A minibinder against a calcineurin-like phosphoesterase from Methanobacterium

The surface that the binder covered was a stretch of helices and adjoining loops on a calcineurin-like phosphoesterase domain-containing protein from Methanobacterium, with exposed hydrophobic side chains bordered by polar groups. Every structure and outcome described here was computed, and none was measured in an assay.

Target sequence: MKTVVFSDLHANKQSLQDIKATLKNADLSIFCGDILGYGEDLEECIDFIFQHVDLAVLGNHDRMSITQENLDNQHPAVRDSIEYTRERLSNEQILSIGSLKPEIYFENMYVTHSLGDDYLRSKKDLIRLSDHTAANIKYIFFGHTHEKVFFEHNGKIIINPGSITKGRNGFKRGYVQINNGEIKFIDLEDVL

Starting binder, 64 residues: MKQDVEIIPIRFGKLDVYILLRKEPDGKYSLGIFIPSKRIFKPKDGLNSLDDVEKYAEDWLSKQ

Computed backbone of the complex, before any changes:
């Protein structure tokens, strides 16, 4: 069984070229949230996720783009991006994004963007995420930080694939492949 | 993509509304209320019954 996990696309259509062939050959594809935010390729990225991905969750940029929630506490770059997106989404696109769950349980897997809007980075954060999940869960996939994570706790494997578009804090952009239980992190070069 | 959400078009007064309804594995309901004419989407999770869904939606819509 080949599983592909990626996250934090952020409306950058060039990043889709880096994952499309890999998704075509996958038995299961998982997207850990944030179709939208920062980028301007709204239709291309929404259409791609809904056409090519099996499991997708709602990220914080996705939620903020379709709701009327207050943005005063957001960094200016985030706020400006969400305002751009809110003004340009069609009603059909809002319904599509609104149909995504904030989290998914599927077989022995749990998928979320984060716990609320928290940036989960420390060992304590990852233990808290692991303890949030049901006892039968073996794999936990999350996003949000744009930082690759491999962490094991109480027989569970916690994975953040990083961002398919832009890594942070020294991490390269990329994704994860799981082939018959073998986990491989793929690093991709920066997109200009 | 597999989706288990039901999208129900309704009319509330003069408003055309979409209700997005999902029953979660824990038996609770998740609700989305979308008003196209206002471009407003309101999510609500953790509702215990369909009666609670209806009450929440009617109360929230009545304030729009």
């Amino acid at each position: 069984m080949k599983t592909v996990v990626f996250s934090d696309l952020h409306a950058n259509k060039q990043s889709l070229q880096d994952i499309k062939a890999t998704l075509k050959n996958a038995d299961l594809s998982i997207f850990c949230g944030d179709i939208l935010g920062y980028g301007e390729d709204l239709e291309e990225c929404i259409d791609f996720i809904f056409q090519h991905v099996d499991l997708a969750v709602l990220g914080n940029h996705d939620r903020m783009s379709i709701t009327q929630e207050n943005l005063d506490n957001q960094h200016p770059a985030v706020r400006d991006s969400i305002e751009y997106t809110r003004e340009r989404l069609s009603n059909e696109q809002i319904l599509s994004i609104g149909s995504l769950k904030p989290e998914i349980y599927f077989e022995n897997m749990y998928v979320t963007h984060s716990l609320g809007d928290d940036y989960l980075r420390s060992k304590k954060d990852l233990i808290r995420l692991s303890d949030h999940t049901a006892a039968n869960i073996k794999y936990i996939f999350f996003g949000h930080t744009h930082e690759k994570v491999f962490f094991e706790h109480n027989g569970k494997i916690i994975i953040n694939p990083g961002s398919i578009t832009k890594g942070r804090n020294g991490f390269k952009r990329g994704y994860v492949q799981i082939n018959n239980g073998e986990i491989k992190f793929i690093d991709l070069e920066d997109v200009l | 993509m597999k989706q288990d959400v039901e999208i129900i078009p309704i009319r509330f007064g003069k408003l055309d509304v979409y209700i997005l309804l999902r029953k979660e594995p824990d038996g609770k309901y998740s609700l989305g209320i979308f008003i196209p004419s206002k471009r407003i989407f309101k999510p609500k999770d953790g509702l215990n019954s369909l009666d609670d869904v209806e009450k929440y939606a009617e109360d929230w819509l009545s304030k729009q």

At the start, the binder laid its strands over the target's Ile66, Ile94, Leu95, Gly98 and Ser99. Its N-terminus reached a second patch around the target's Ile49, Phe50 and Ala56, and its Asp4 formed a salt bridge with the target's Lys101. Each mutant was made from, and compared with, the best design so far, called the parent.

Mutant 1. The binder's Phe41, on the fourth strand, lay against the target's Ile66, Ile94 and Gly98. Given Phe41 to Met, the mutant was expected to fall short of the parent in binding. Methionine kept both isoleucine contacts and gained a backbone hydrogen bond with the target's Ile66, but lost Gly98. A glycine leaves a flat spot on a helix, which a ring probably covered better than a thin, flexible chain.

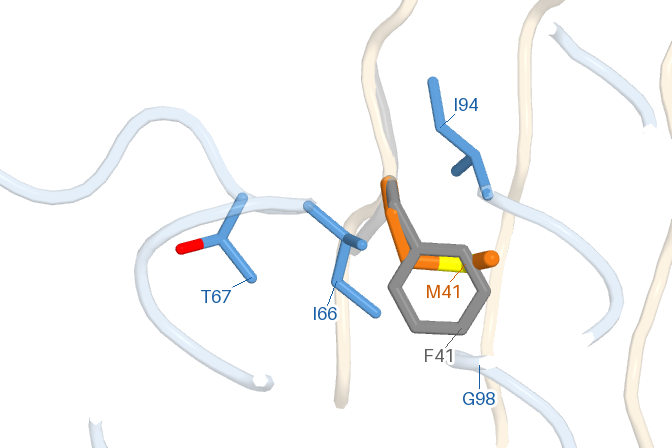
Phe41 to Met beside the target's Ile66, Thr67, Ile94 and Gly98, with the old side chain gray, the new one orange and target residues blue. Here and below, any dashes link polar atoms that lie close in one sampled model; some don't hold up in repeat predictions, and the text doesn't count them.

Mutant 2. The binder was modified by Pro36 to Ala, in a loop where the proline only grazed the target's Asn91. Predicted affinity held about steady, and the parent was retained. Alanine made the same glancing contact, suggesting that the proline ring mattered little here.

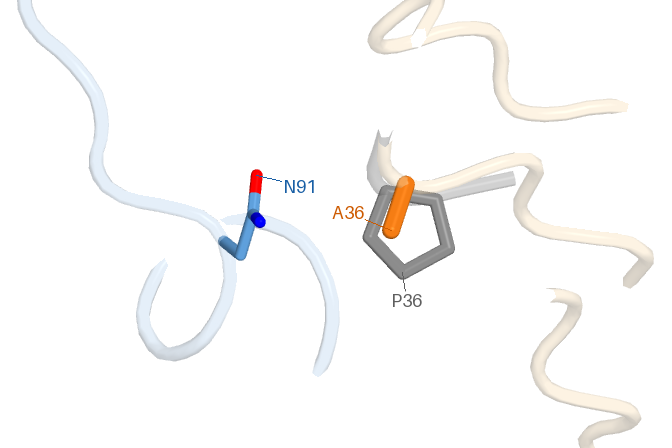
Pro36 to Ala near the target's Asn91.

Mutant 3. Gln3 to Ile changed a residue in the binder's N-terminal loop that just brushed the target's Ser99. Modelled in complex with the target, this mutant seemed a stronger binder, and it became the parent. Isoleucine settled against the target's Phe50, although the binder's Leu20 lost touch with the target's Gly98. The likely benefit was a hydrophobic side chain on an exposed aromatic ring, in place of a polar one with little to do.

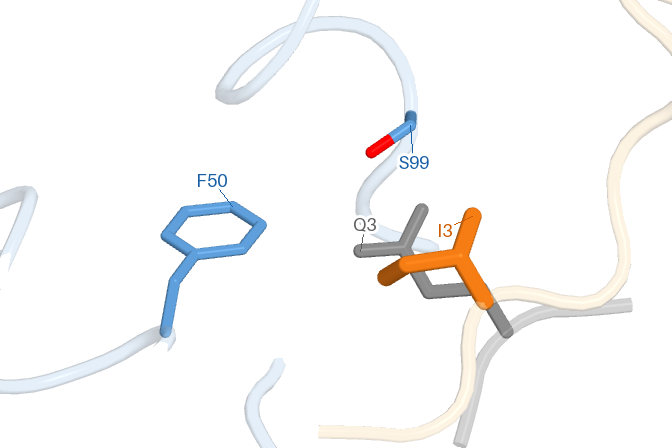
Gln3 to Ile, with the target's Phe50 and Ser99.

Mutant 4. Trp60 to Val fell in the binder's helix, where the tryptophan had no consistent contact with the target. Placed in the parent, it seemed inconsequential for predicted binding and was not kept. Valine made no lasting contact either, while the binder's Met1 picked up the target's Val53. The position apparently lay outside the interface, though that said little about the tryptophan's value to the fold.

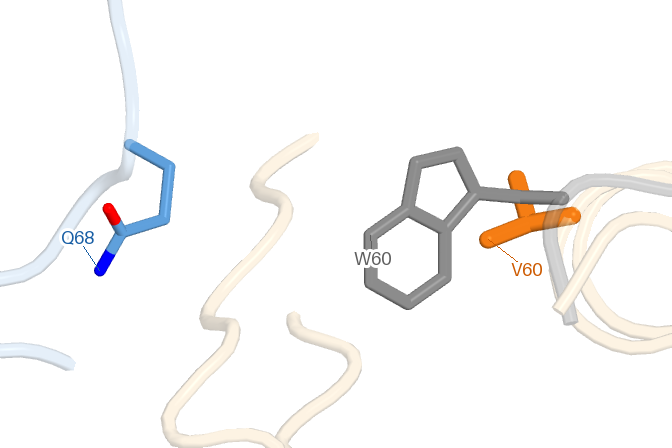
Trp60 to Val, with the target's Gln68.

Mutant 5. Arg22, on the binder's second strand, hydrogen-bonded to the backbone of the target's Ser99 and rested against the target's Lys101, bringing two positive charges close together. Arg22 to Tyr rendered the binder stickier in the prediction and was carried forward. Tyrosine lay against that lysine and hydrogen-bonded to it, so relief of charge repulsion was a plausible cause. The N-terminus also rearranged: the binder's Met1 traded the target's Leu100 for Val53 and Leu55, its backbone hydrogen bond moved from Phe50 to Val53, and the binder's Ile3 left Phe50.

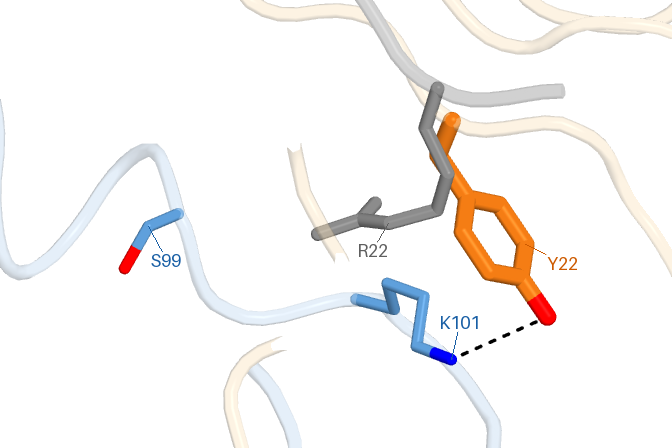
Arg22 to Tyr, with the target's Ser99 and Lys101.

Mutant 6. Neither Pro25, in a binder loop, nor Ile35, on its third strand, touched the target consistently. Given Pro25 to Leu and Ile35 to Leu together, the mutant was expected to surpass the parent, and it took the parent's place. Leu25 reached the target's Glu103 and Tyr105, while Leu35 still made no steady contact. Two hydrogen bonds disappeared, from the binder's Met1 to the target's Val53 and from its Tyr22 to the target's Lys101. The wider footprint offered a reasonable explanation, but neither mutation was tested alone.

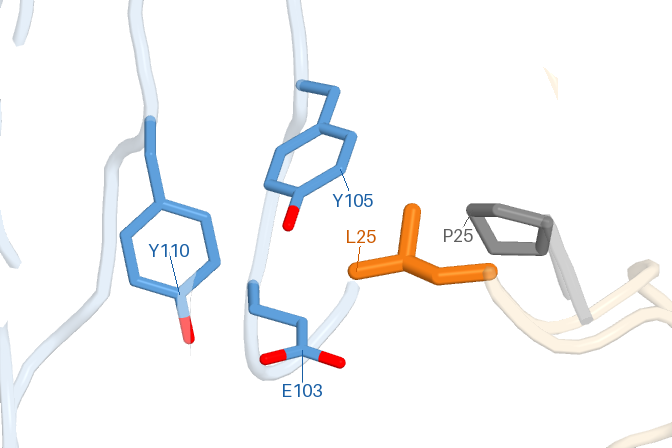
Pro25 to Leu, with the old binder laid onto the new pose, beside the target's Glu103, Tyr105 and Tyr110.

Mutant 7. The binder was altered by Val5 to Asn and Phe34 to Tyr. Its loop residue Val5 had contacted the target's Ser99 and Lys101, and Phe34, on the third strand, had covered the target's Asn91, Ile94 and Leu95. Predicted affinity fell sharply. Asn5 hydrogen-bonded to the target's Ser99 backbone but lost Lys101, while Tyr34 kept the ring's contacts and added a hydrogen bond to Asn91. The binder's Lys2 left the target's Phe106, and its Leu25 left Glu103 and Tyr105. The new hydrogen bonds may not have repaid the lost packing and the cost of shedding water, but the two mutations could not be separated.

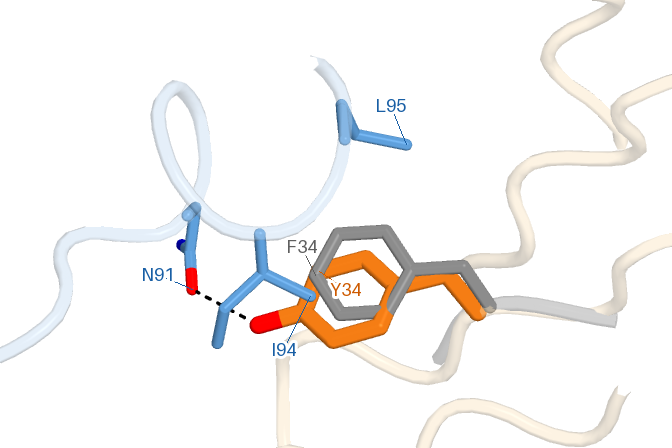
Phe34 to Tyr, with the target's Asn91, Ile94 and Leu95.

Mutant 8. Met1 to Val shortened the binder's first residue, which sat among the target's Ile49, Phe50, Val53 and Ala56. The modelled mutant seemed no different as a binder, so methionine stayed. Valine still contacted Ile49, Phe50 and Ala56, and made backbone hydrogen bonds with Phe50 and Val53. Smaller gains and losses occurred elsewhere, but a compact aliphatic side chain seemed enough for this site.

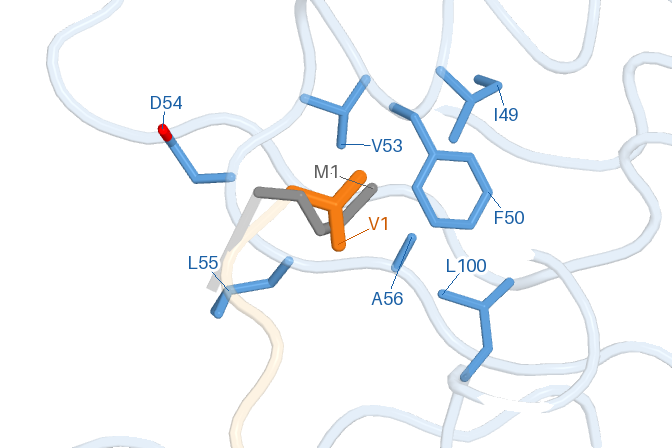
Met1 to Val among the target's Ile49, Phe50, Val53, Asp54, Leu55, Ala56 and Leu100.

Mutant 9. Phe41 to Glu returned to the binder's ring over the target's Ile66, Ile94 and Gly98. The mutation seemed strongly unfavorable to predicted binding. No reliable arrangement of the complex emerged, so there were no new contacts to read. A carboxylate would presumably be costly to bury between two isoleucines, in a spot where even methionine had fallen short.

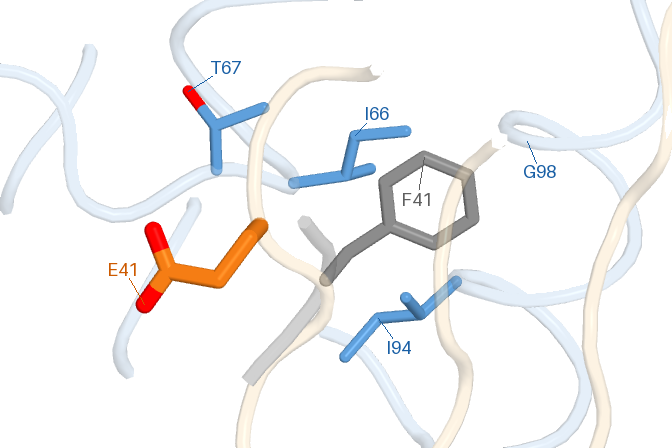
Phe41 to Glu, laid onto the earlier design's pose, with the target's Ile66, Thr67, Ile94 and Gly98.

Mutant 10. Tyr22 to Arg restored the binder's original residue where tyrosine leaned on the target's Lys101. It left the binder much less sticky in the prediction. Arginine recovered its hydrogen bond to the target's Ser99 backbone, along with the close approach of like charges. The binder's Met1 and Ile3 regained earlier contacts, while its Lys2 lost the target's Asp54, Leu55 and Phe106. Tested in both directions, this position favored tyrosine, probably through both charge and the seating of the N-terminus.

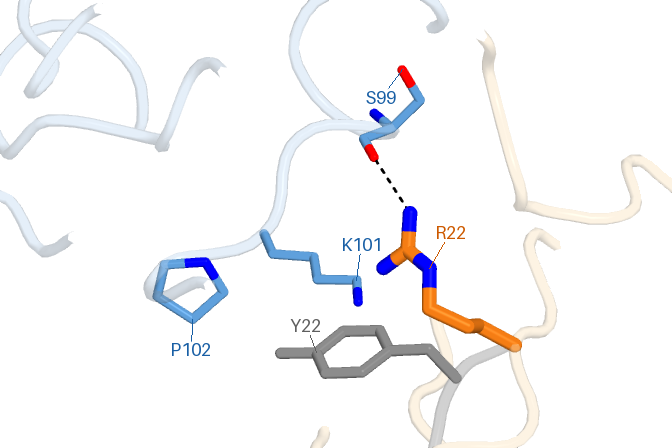
Tyr22 to Arg, with the target's Ser99, Lys101 and Pro102.

Mutant 11. The binder's Ile7, on the first strand, touched the target's Leu95, as did its Phe34, which also covered Asn91 and Ile94. Given Ile7 to Gln and Phe34 to Leu, the mutant was expected to bind far more weakly than the parent. It could not be placed on the target with confidence. Making one neighbor of the target's Leu95 polar and shrinking another probably eroded the hydrophobic cluster, though the share of each mutation was unknown.

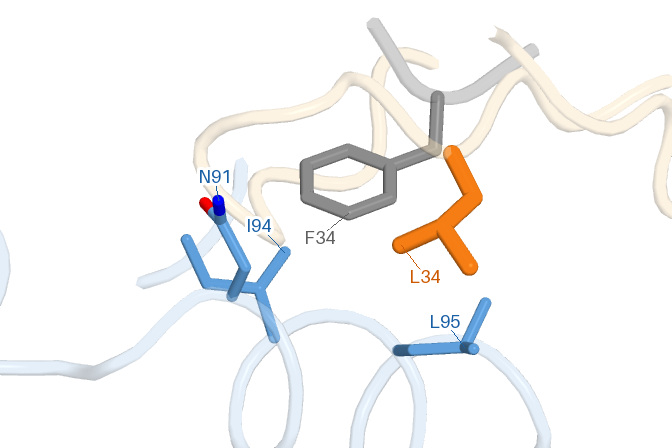
Phe34 to Leu, laid onto the earlier design's pose, with the target's Asn91, Ile94 and Leu95.

Mutant 12. The binder was changed by Lys2 to His, where lysine made a backbone hydrogen bond with the target's Asp54 and lay along Leu55 and Phe106. Predicted affinity stayed about level, and the parent stood. Histidine kept the hydrogen bond and Leu55 but gave up Phe106, while the binder's Ile40 gained contact with the target's Gln68. The tolerance made sense for a residue held partly through its main chain.

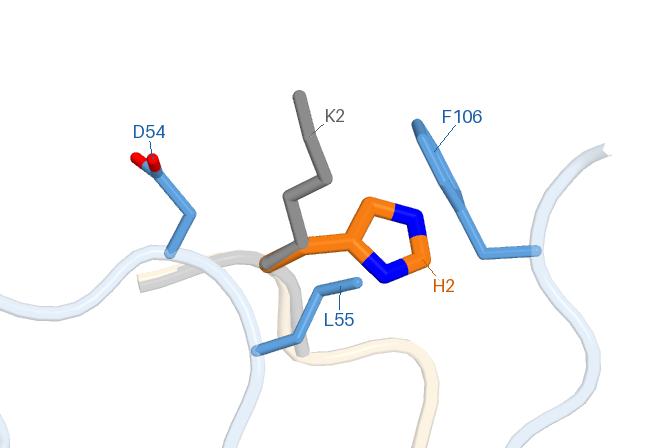
Lys2 to His, with the target's Asp54, Leu55 and Phe106.

Mutant 13. Lys2 to Trp, at the same binder position, was paired with Arg39 to Asn on the fourth strand. The arginine's side chain had hydrogen-bonded to the backbone of the target's Arg86 and Leu89, and its own backbone to the target's Gln68. In the modelled complex, this seemed a far weaker binder. Trp2 kept all of the lysine's contacts, whereas Asn39 retained only the Gln68 bond, and the binder's Leu25 slipped off the target's Glu103. Suspicion fell on asparagine's short reach, although the pair could not establish that.

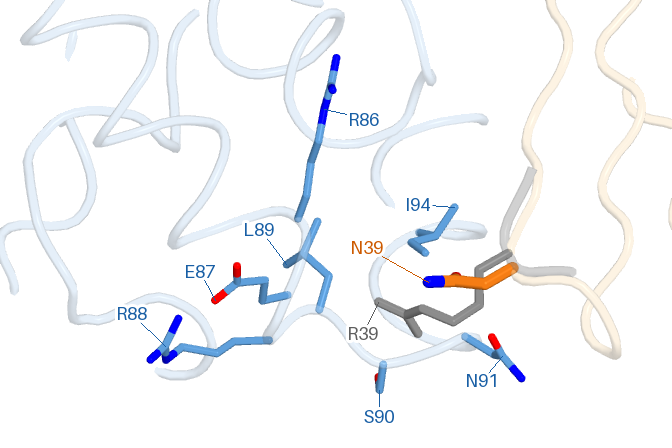
Arg39 to Asn beside the target's stretch from Arg86 to Asn91, and Ile94.

Mutant 14. Val5 to Leu added one carbon to the binder residue resting on the target's Ser99 and Lys101. It seemed highly unfavorable to predicted binding. Leucine kept only Ser99. The target's Lys101 exchanged its salt bridge with the binder's Asp4 for one with Glu24, the binder's Tyr22 gained contact with Ser99, and its Met1 and Lys2 each lost a contact. Valine's compact, beta-branched shape may have held this loop in place, which would also fit the loss of Lys101 contact with asparagine here.

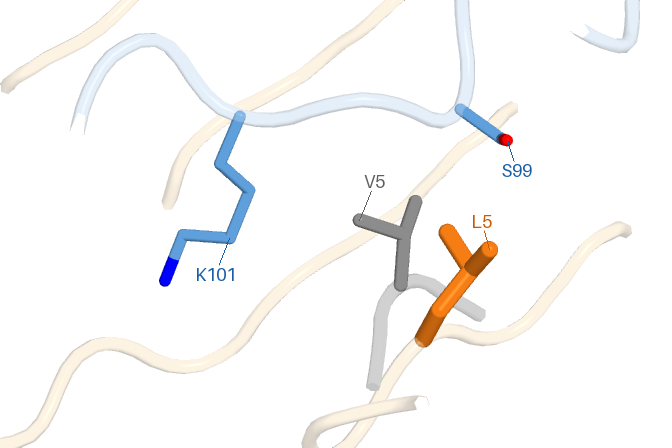
Val5 to Leu, with the target's Ser99 and Lys101.

Mutant 15. Leu20, on the binder's second strand, sat on the target's Leu95, Gly98 and Ser99. Leu20 to Glu made the modelled binder far less sticky. Glutamate still touched Leu95 and hydrogen-bonded to the Ser99 backbone, but the binder shifted on the target, losing its Asp4 salt bridge and some N-terminal packing. A charge was probably too costly on this largely nonpolar helix face.

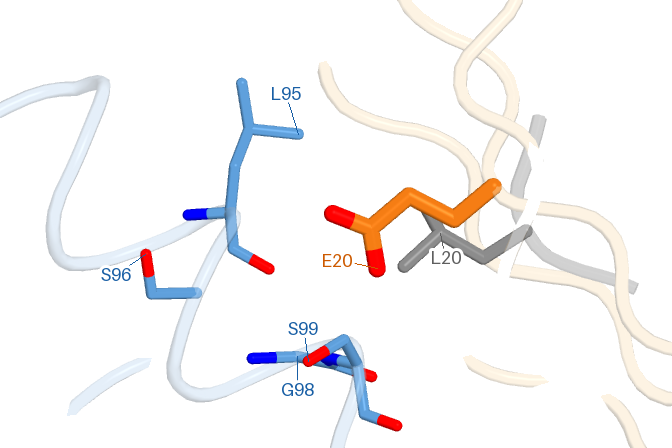
Leu20 to Glu, with the target's Leu95, Ser96, Gly98 and Ser99.

Mutant 16. The binder's Met1 was nestled among the target's Ile49, Phe50, Val53 and Ala56. Given Met1 to Phe, the mutant was expected to fall well short of the parent. The ring left that site and only skimmed the target's Asp54, and the binder's Lys2 lost its backbone hydrogen bond and its packing. A recess that accepted methionine and valine was apparently too tight for a rigid ring.

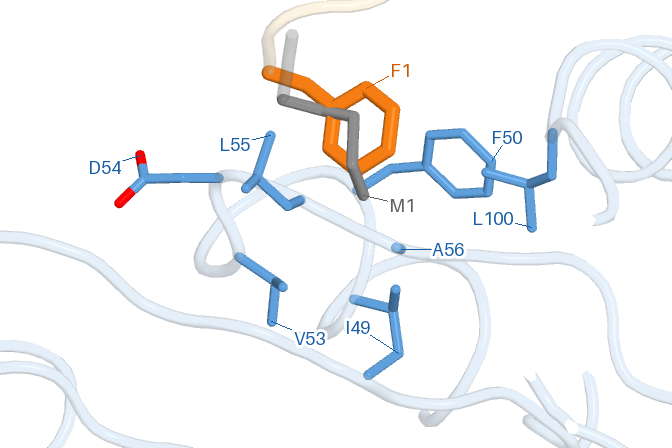
Met1 to Phe, with the target's Ile49, Phe50, Val53, Asp54, Leu55, Ala56 and Leu100.

Mutant 17. The same binder methionine, with the same four target neighbors, was replaced through Met1 to Trp. Predicted affinity dropped steeply. Tryptophan lay against the target's Phe50, Asp54 and Leu55 without reaching Ile49 or Ala56, and the binder's Lys2 again lost its hold. As with phenylalanine, the bulk seemed to stay outside the recess and dislodge the next residue.

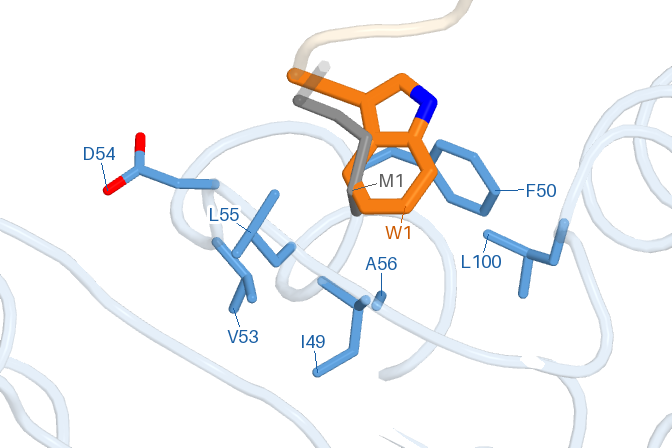
Met1 to Trp, with the target's Ile49, Phe50, Val53, Asp54, Leu55, Ala56 and Leu100.

Mutant 18. Arg39 to Met replaced, on its own, the binder residue that hydrogen-bonded to the target's Gln68 and to the backbone of Arg86 and Leu89. Modelled with the target, it seemed a much weaker binder. No dependable pose was found. Methionine has much of arginine's length but cannot donate side-chain hydrogen bonds. Together with mutant 13, this suggested that the guanidinium group anchored the binder to carbonyls at the end of a target helix.

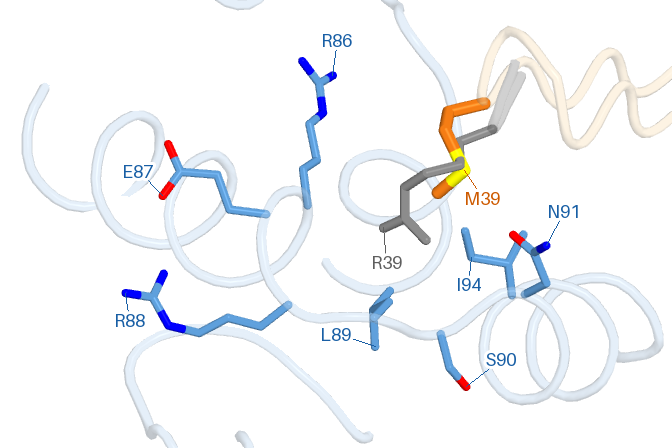
Arg39 to Met beside the target's stretch from Arg86 to Asn91, and Ile94.

The best design overall was mutant 6, carrying Gln3 to Ile, Arg22 to Tyr, Pro25 to Leu and Ile35 to Leu. It was predicted to bind far better than the starting design, with a confidently modelled interface.

Final binder: MKIDVEIIPIRFGKLDVYILLYKELDGKYSLGIFLPSKRIFKPKDGLNSLDDVEKYAEDWLSKQ

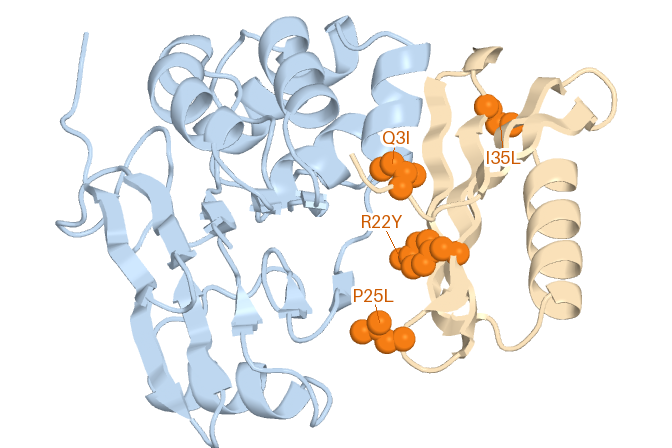
The whole final complex, with the target pale blue, the binder pale orange and the side chains that differ from the start as orange spheres.

Taken together, the predictions favored hydrophobic cover for the target's Ile66, Ile94, Leu95 and Gly98, supplied by the binder's Phe41 and Leu20 and probably by Phe34 and Ile7, which were changed only in pairs. On one side of this core they favored arginine at binder position 39, bonding to the target's backbone. Beside the target's Lys101 they favored an uncharged tyrosine at position 22 and a compact valine at position 5, with the Asp4 salt bridge in place.

At the N-terminus, the predictions favored methionine or valine at binder position 1, while position 2 accepted lysine or histidine. Isoleucine at position 3 helped when introduced, though its contact with the target's Phe50 did not persist. Leucine at position 25, introduced along with Leu35, extended the interface to the target's Glu103 and Tyr105. The predictions argued against acidic residues at binder positions 20 and 41, a positive charge at 22, aromatic bulk at 1, a longer side chain at 5 and loss of the arginine at 39. They also suggested that an added hydrogen bond was poor compensation for disturbed packing on this surface.